Side-chain changes in a nanobody against ribosome-binding factor A

The starting design was a nanobody (VHH) modelled against a surface of helices and strands on ribosome-binding factor A from Prochlorococcus marinus.

Target sequence: MPNNFRLAKVSSLLKKEITLILQNDLENDLIRDYFVNISKIDLSGDLQHCKIYITSTAKETVRKEIVANLNTAKSFIRNNLGKRIEMRRVPEIIFKEDIVLDKGLSVLKLLDELKNKHQDKNYEDKDANS

Starting nanobody: EVQLVESGGGVVQPGGSLRLSCAASGFTLSDYTLYWYRQAAGIERELIASITTSGSKMYVKSVKGRFTISRDNSENTMYLQMNSLRAEDTGLYYCAKSLHPGGEVTEDAGDDNFYWGQGTLVTVSS

In silico complex, binder last:
Amino acid sequence: MPNNFRLAKVSSLLKKEITLILQNDLENDLIRDYFVNISKIDLSGDLQHCKIYITSTAKETVRKEIVANLNTAKSFIRNNLGKRIEMRRVPEIIFKEDIVLDKGLSVLKLLDELKNKHQDKNYEDKDANS
Amino acid sequence: EVQLVESGGGVVQPGGSLRLSCAASGFTLSDYTLYWYRQAAGIERELIASITTSGSKMYVKSVKGRFTISRDNSENTMYLQMNSLRAEDTGLYYCAKSLHPGGEVTEDAGDDNFYWGQGTLVTVSS
């Protein structure tokens, strides 16, 4: 707990700067087409390892492709990060799916589909008793 | 046997163009994500472009608008069209493929998870 404020401050900086690198230093069809965003950063206490969780509009197979694609660029991203921030050592980075957020969005989509399906069935229940 | 063979490198003046080829054998090229990397003397290899199985492309900013990655599935060959070449584009150019087909990758999907070609040299000098 003693370094939580410092971790939060550095994590916020990393999230901001990595977002800018993804937007400005790469031209990436997957980021554009699937609205890829960083949902959270998990920075280790020693500031050497950074997990970057992403969300998108993509389905499961494409989500795995997006994560793999971003990870092939991790050395490029880390080098550009070193140019943008004044840290003694830039952390190693890895991209991951944000499974918890994606599951929450799936539940909301299911509820919306059930709402639409319920509306479509109003005319079919008139003569159910026979 | 899996092989990736780069060709098309050479010496060119600034502003010139080259087309690199990466011929694949022993596997179906369209089943994998494909990459172009380059390495200048004394530095680590850097990613410059990639193309996914679905045809989605990625370029780093330094080559954006000048380089075009493509593939020809009937020839089992990937290409890199390089236009408006600059001195800083000088280096050894490698093609690479992901180790696993489709979107299946490990969390450590770095350079160690690829099959690499031997490289083709591009020199941009006046």
């Amino acid at each position: 707990m003693p370094n939580n404020f410092r971790l939060a401050k550095v994590s916020s900086l990393l999230k901001k700067e990595i977002t800018l690198i993804l937007q400005n230093d790469l031209e990436n069809d997957l980021i554009r087409d699937y609205f890829v965003n960083i949902s959270k950063i998990d920075l280790s206490g020693d500031l050497q390892h950074c997990k970057i969780y992403i969300t998108s509009t993509a389905k499961e197979t494409v989500r795995k492709e997006i994560v793999a694609n971003l990870n092939t660029a991790k050395s490029f991203i880390r080098n550009n990060l070193g140019k943008r921030i004044e840290m003694r050592r830039v952390p190693e980075i890895i991209f991951k799916e944000d499974i918890v957020l994606d599951k929450g969005l799936s539940v909301l989509k299911l509820l919306d589909e059930l709402k639409n399906k319920h509306q479509d069935k109003n005319y079919e229940d008139k003569d159910a008793n026979s | 046997e899996v092989q990736l063979v780069e060709s098309g490198g050479g010496v060119v003046q600034p502003g010139g163009s080259l087309r690199l080829s990466c011929a694949a054998s022993g596997f179906t090229l369209s089943d994998y994500t494909l990459y172009w990397y380059r390495q200048a003397a004394g530095i680590e290899r850097e990613l410059i472009a990639s193309i996914t199985t679905s045809g989605s492309k990625m370029y780093v900013k330094s080559v954006k608008g000048r380089f075009t990655i493509s593939r020809d599935n009937s020839e089992n060959t990937m290409y890199l069209q390089m236009n408006s070449l600059r001195a800083e584009d000088t280096g050894l150019y490698y093609c690479a493929k992901s180790l696993h087909p489709g979107g299946e990758v490990t969390e450590d999907a770095g350079d160690d998870n690829f099959y690499w070609g031997q490289g083709t040299l591009v020199t941009v000098s006046s």

Numbering runs sequentially along each chain, without an antibody scheme. All structures and effects described here were computed predictions, and none was measured.

Binder Lys57, Tyr59 and Lys61 made backbone-to-backbone hydrogen bonds with target Asp29, Glu27 and Asp25, while binder Met58 lay against target Leu26, Asn28 and Ala73. Binder Tyr35, Tyr37 and Phe114 gathered around target Thr72, and Glu107 in CDR3 formed a salt bridge with target Lys96. This design was the first lead, and each variant introduced binder mutations into the current lead.

1. Following Thr52 to Arg and Ser56 to Val in CDR2, predicted binding was greatly reduced. Thr52 had hydrogen-bonded to target Glu65, and Ser56 had rested on target Leu30. The variant could not be placed reliably. Crowding is a possible cause, but neither mutation can be blamed alone.

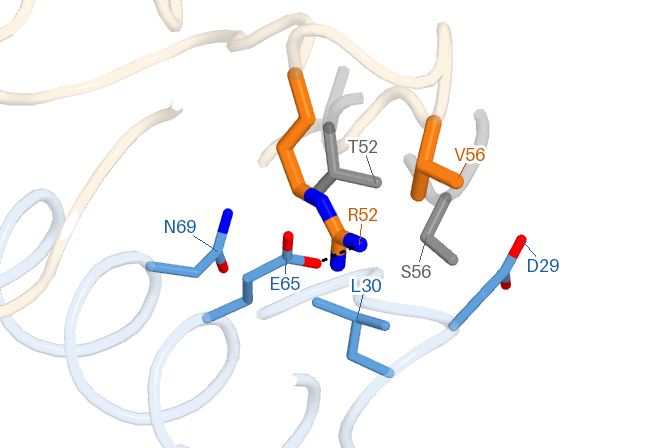
Thr52 to Arg and Ser56 to Val near target Leu30 and Glu65, with old side chains gray, new ones orange and target residues blue. The close-ups each come from a single predicted structure, whose polar contacts are dashed; the text follows the consensus of the predictions, so the two can differ.

2. The variant with Glu107 to Met and Gly110 to Trp in CDR3 showed predicted parity with the current lead and was set aside. The salt bridge to target Lys96 disappeared, while in a shifted pose Trp110 covered target His49 to Lys51 and Glu92 to Ile94. New packing may have offset the lost charge pair.

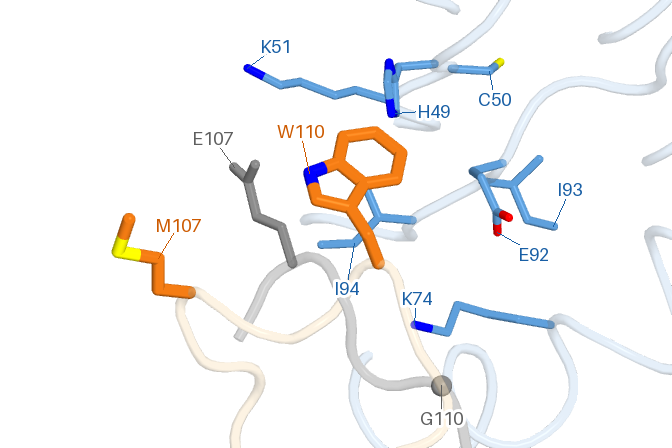
Gly110 to Trp and Glu107 to Met near target His49, Lys74 and Ile94, with the old binder laid onto the new pose.

3. The predicted effect of Ser54 to Tyr in CDR2 was neutral. The ring leaned on target Glu65, which serine had only grazed, but the added contact brought no evident benefit, and serine stayed.

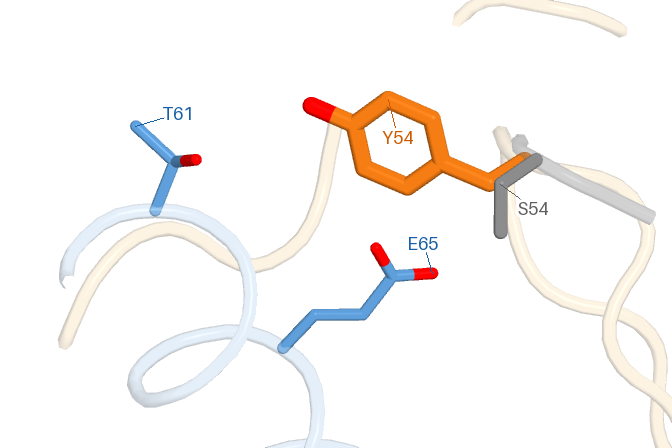
Ser54 to Tyr with target Thr61 and Glu65.

4. Two CDR3 mutations, Gly102 to Ala and Ala109 to Val, greatly strengthened predicted binding, and this variant became the current lead. Position 102 made no lasting contact before or after. Val109, unlike the alanine, settled against target Ala68, Asn71 and Thr72. Binder Thr106 also gained packing against target Lys64 and Val67 and a backbone hydrogen bond to target Asn71. The branched valine probably helped seat the loop on this helix, although neither mutation was tested alone.

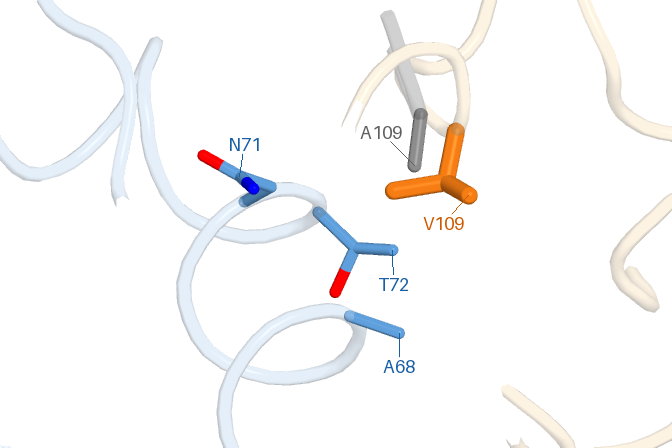
Ala109 to Val with target Ala68, Asn71 and Thr72.

5. There was reason to expect that Thr53 to Ser in CDR2 and Ala102 to Ser in CDR3 made binding neither stronger nor weaker. Neither serine engaged the target consistently, and the pair was not kept.

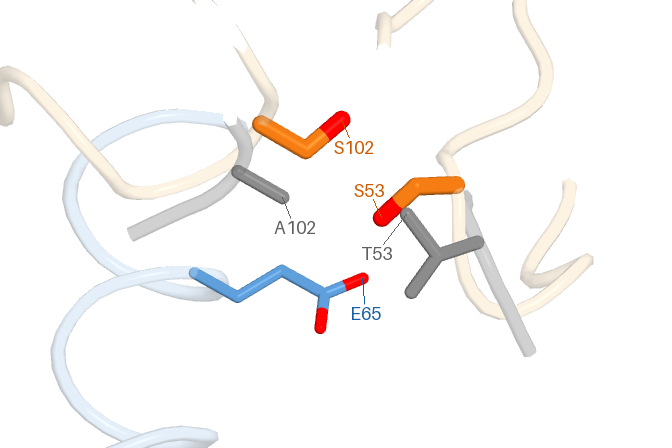
Thr53 to Ser and Ala102 to Ser with target Glu65.

6. Following Met58 to Leu in CDR2, predicted binding was essentially unaltered, and methionine stayed. Leucine lost target Ala73 but still reached target Leu26 and Asn28, suggesting that another hydrophobic side chain of similar size could serve.

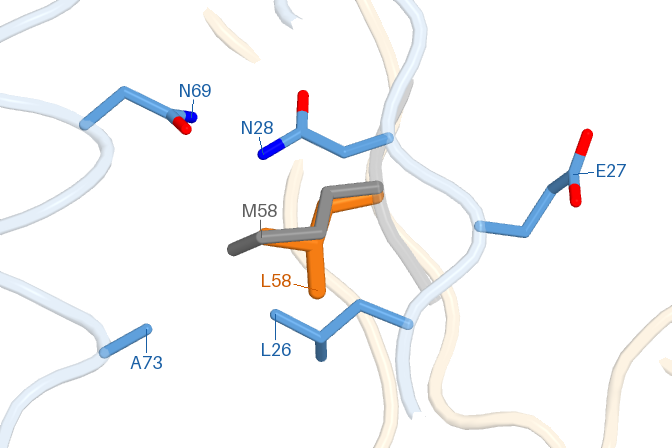
Met58 to Leu with target Leu26, Asn28 and Ala73.

7. The Tyr59 to Glu variant in CDR2 showed a slight predicted loss relative to the current lead and was dropped. The backbone hydrogen bond to target Glu27 survived, so the cost may have come from placing a negative charge beside an acidic stretch.

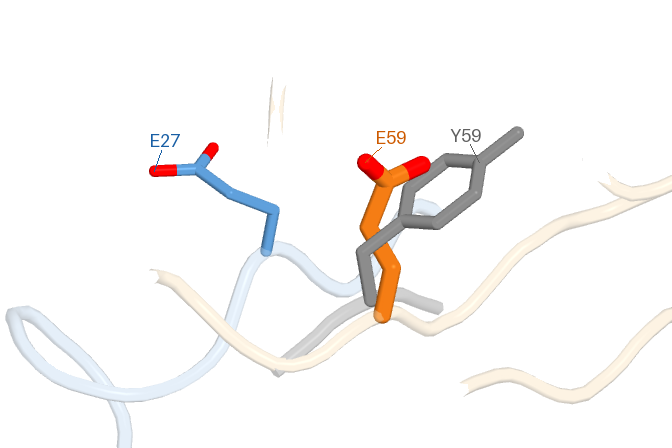
Tyr59 to Glu with target Glu27.

8. The effect of Asp111 to Glu in CDR3 on predicted binding was favorable, and the mutation joined the current lead. Neither side chain held a steady contact with the target, so the contacts leave this gain unexplained.

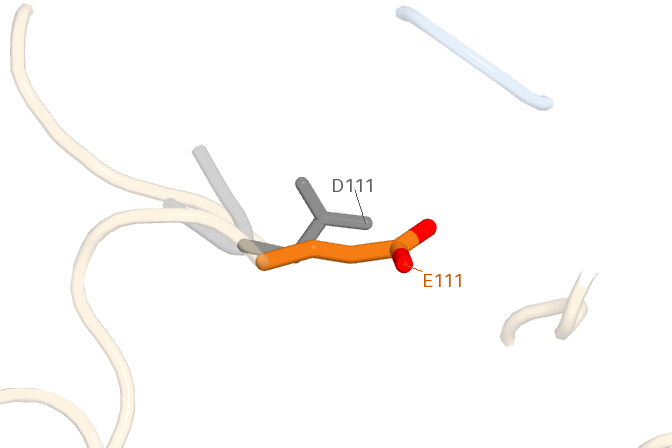
Asp111 to Glu, with no target residue close enough to draw.

9. A CDR3 mutation, Val105 to Ile, left predicted binding about as it was and was not adopted. Both side chains merely brushed target Ala68, so the extra carbon apparently had little to pack against.

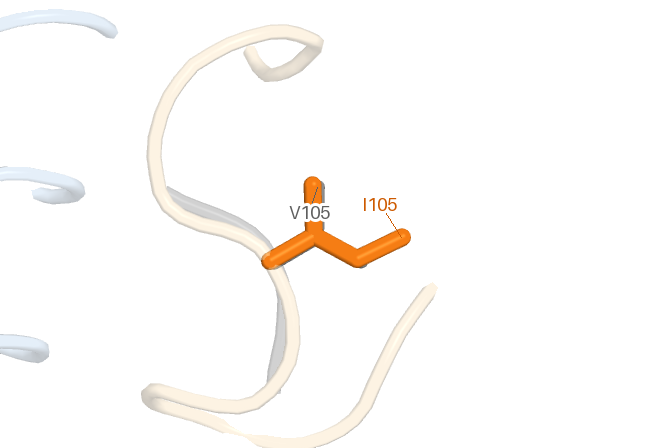
Val105 to Ile, with no target residue close enough to draw.

10. Thr28 to Ser in CDR1 and Ser56 to Ala in CDR2 were expected to make binding neither stronger nor weaker, and were not kept. Position 28 stayed off the interface. Alanine preserved the contact with target Leu30, suggesting that the Ser56 hydroxyl was dispensable.

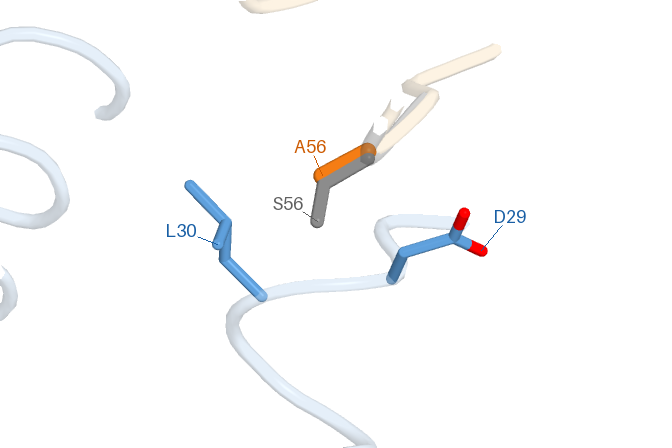
Ser56 to Ala with target Asp29 and Leu30.

11. Following Thr33 to Ser in CDR1, predicted binding was slightly enhanced, and the mutation was carried forward. Both residues only skimmed target Glu65, so the contacts do not show why removing the methyl group helped.

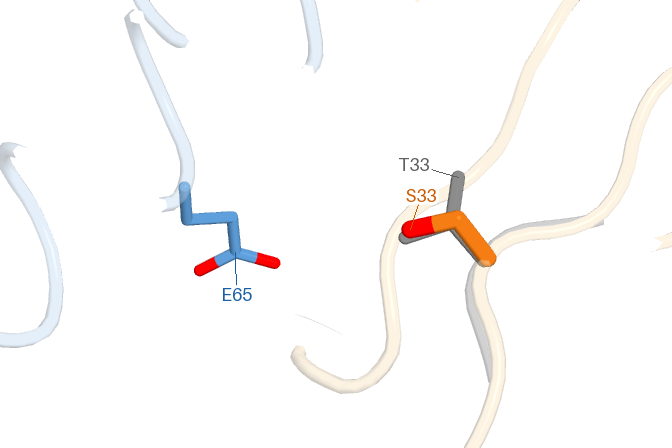
Thr33 to Ser with target Glu65.

12. For Gly103 to Tyr in CDR3, the computed result was a loss relative to the current lead, and glycine stayed. Glycine had lain just within reach of target Lys64, whereas tyrosine found no stable partner. Despite new contacts elsewhere, binder Thr52, Met58 and Thr106 lost their packing against target Glu65, Asn69 and Lys64, respectively. The loop may have needed glycine's small size or flexibility.

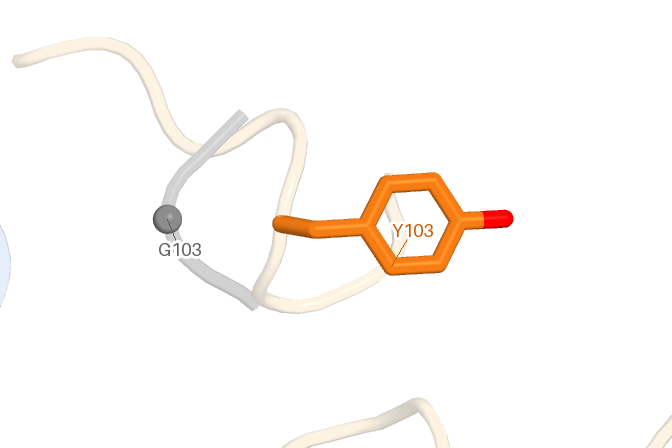
Gly103 to Tyr, with the old binder laid onto the new pose and no target residue close enough to draw.

13. The modelled effect of Glu111 to Leu in CDR3 was neutral, and glutamate was retained. In the current lead it grazed target Ser75, while leucine made no persistent contact. The earlier gain at this position therefore probably did not depend on glutamate's charge.

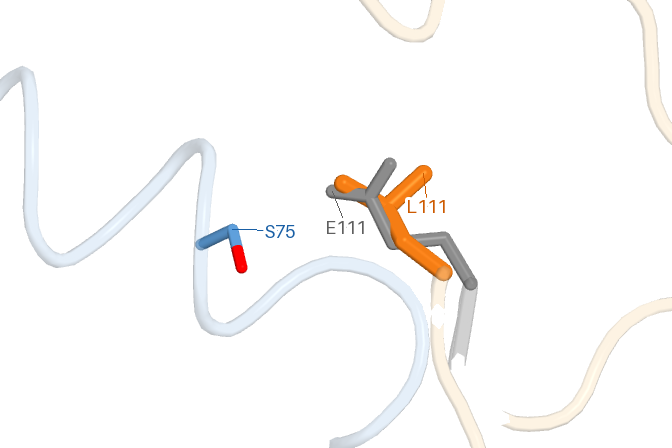
Glu111 to Leu with target Ser75.

14. A CDR2 mutation, Met58 to Asn, weakened predicted binding and was discarded. Methionine had by now spanned target Leu26, Asn28, Asn69 and Ala73. Of these, asparagine kept only Asn28, adding a hydrogen bond to it. Since leucine had been tolerated, the likely lesson is that a short polar side chain could not replace hydrophobic bulk here.

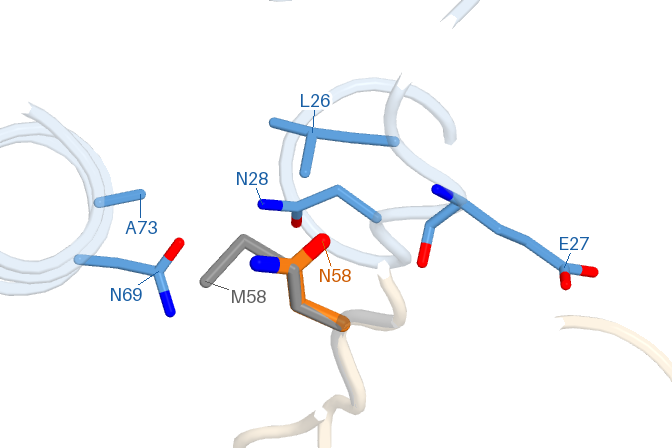
Met58 to Asn with target Leu26, Asn28, Asn69 and Ala73.

15. There was reason to expect that Val109 to Met in CDR3 made binding neither stronger nor weaker, so valine stayed. Methionine kept the contacts with target Ala68 and Asn71 and reached target Thr72, which valine no longer did. This patch seemed to accept either nonpolar shape.

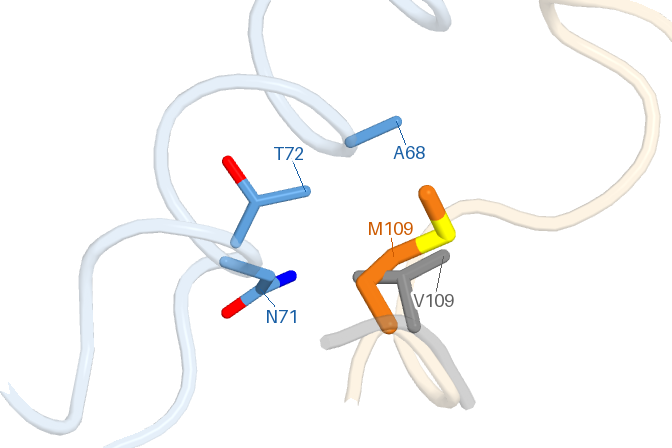
Val109 to Met with target Ala68, Asn71 and Thr72.

16. Following Gly55 to Arg in CDR2 and Glu107 to Trp in CDR3, predicted binding was reduced, and neither was kept. Position 55 remained at the fringe of target Asp29. Tryptophan gave up the salt bridge to target Lys96 and most of the contact with target Ile94, while binder Val109 lost its packing against target Ala68 and Asn71. Disruption of CDR3 is a plausible cause, though the two mutations were not separated.

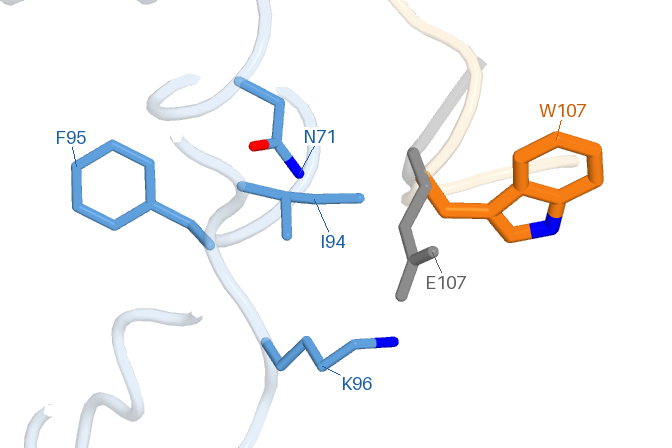
Glu107 to Trp with target Asn71, Ile94, Phe95 and Lys96.

The best design overall was variant 11, carrying Thr33 to Ser, Gly102 to Ala, Ala109 to Val and Asp111 to Glu. It was predicted to bind far better than the start, with a confidently modelled interface.

Final nanobody: EVQLVESGGGVVQPGGSLRLSCAASGFTLSDYSLYWYRQAAGIERELIASITTSGSKMYVKSVKGRFTISRDNSENTMYLQMNSLRAEDTGLYYCAKSLHPAGEVTEDVGEDNFYWGQGTLVTVSS

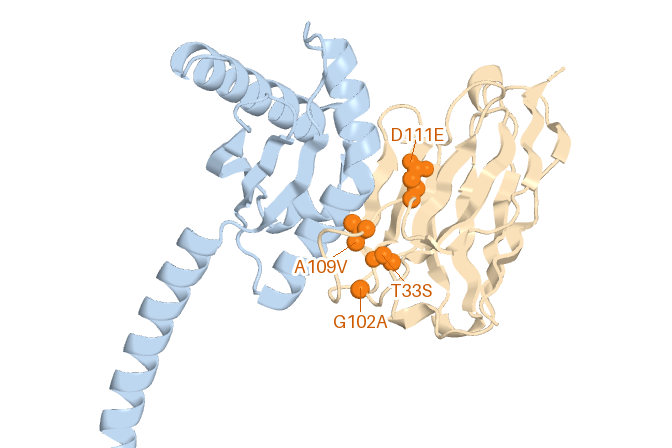
The final complex, with the target pale blue, the binder pale orange and side chains that differ from the start as orange spheres.

Taken together, the predictions favored a binder that paired its backbone at positions 57, 59 and 61 with the target's acidic stretch and offered methionine or leucine at 58. In CDR3 they favored valine or methionine at 109 against the target helix, accompanied by Thr106 on the same helix and Glu107 beside target Lys96. They also preferred glutamate or leucine at binder position 111 and, slightly, serine at 33, for unclear reasons. They disfavored a short polar residue at 58, tyrosine in place of Gly103 and, mildly, an acid at 59, as well as the bulkier pairs Arg52 with Val56 and Arg55 with Trp107.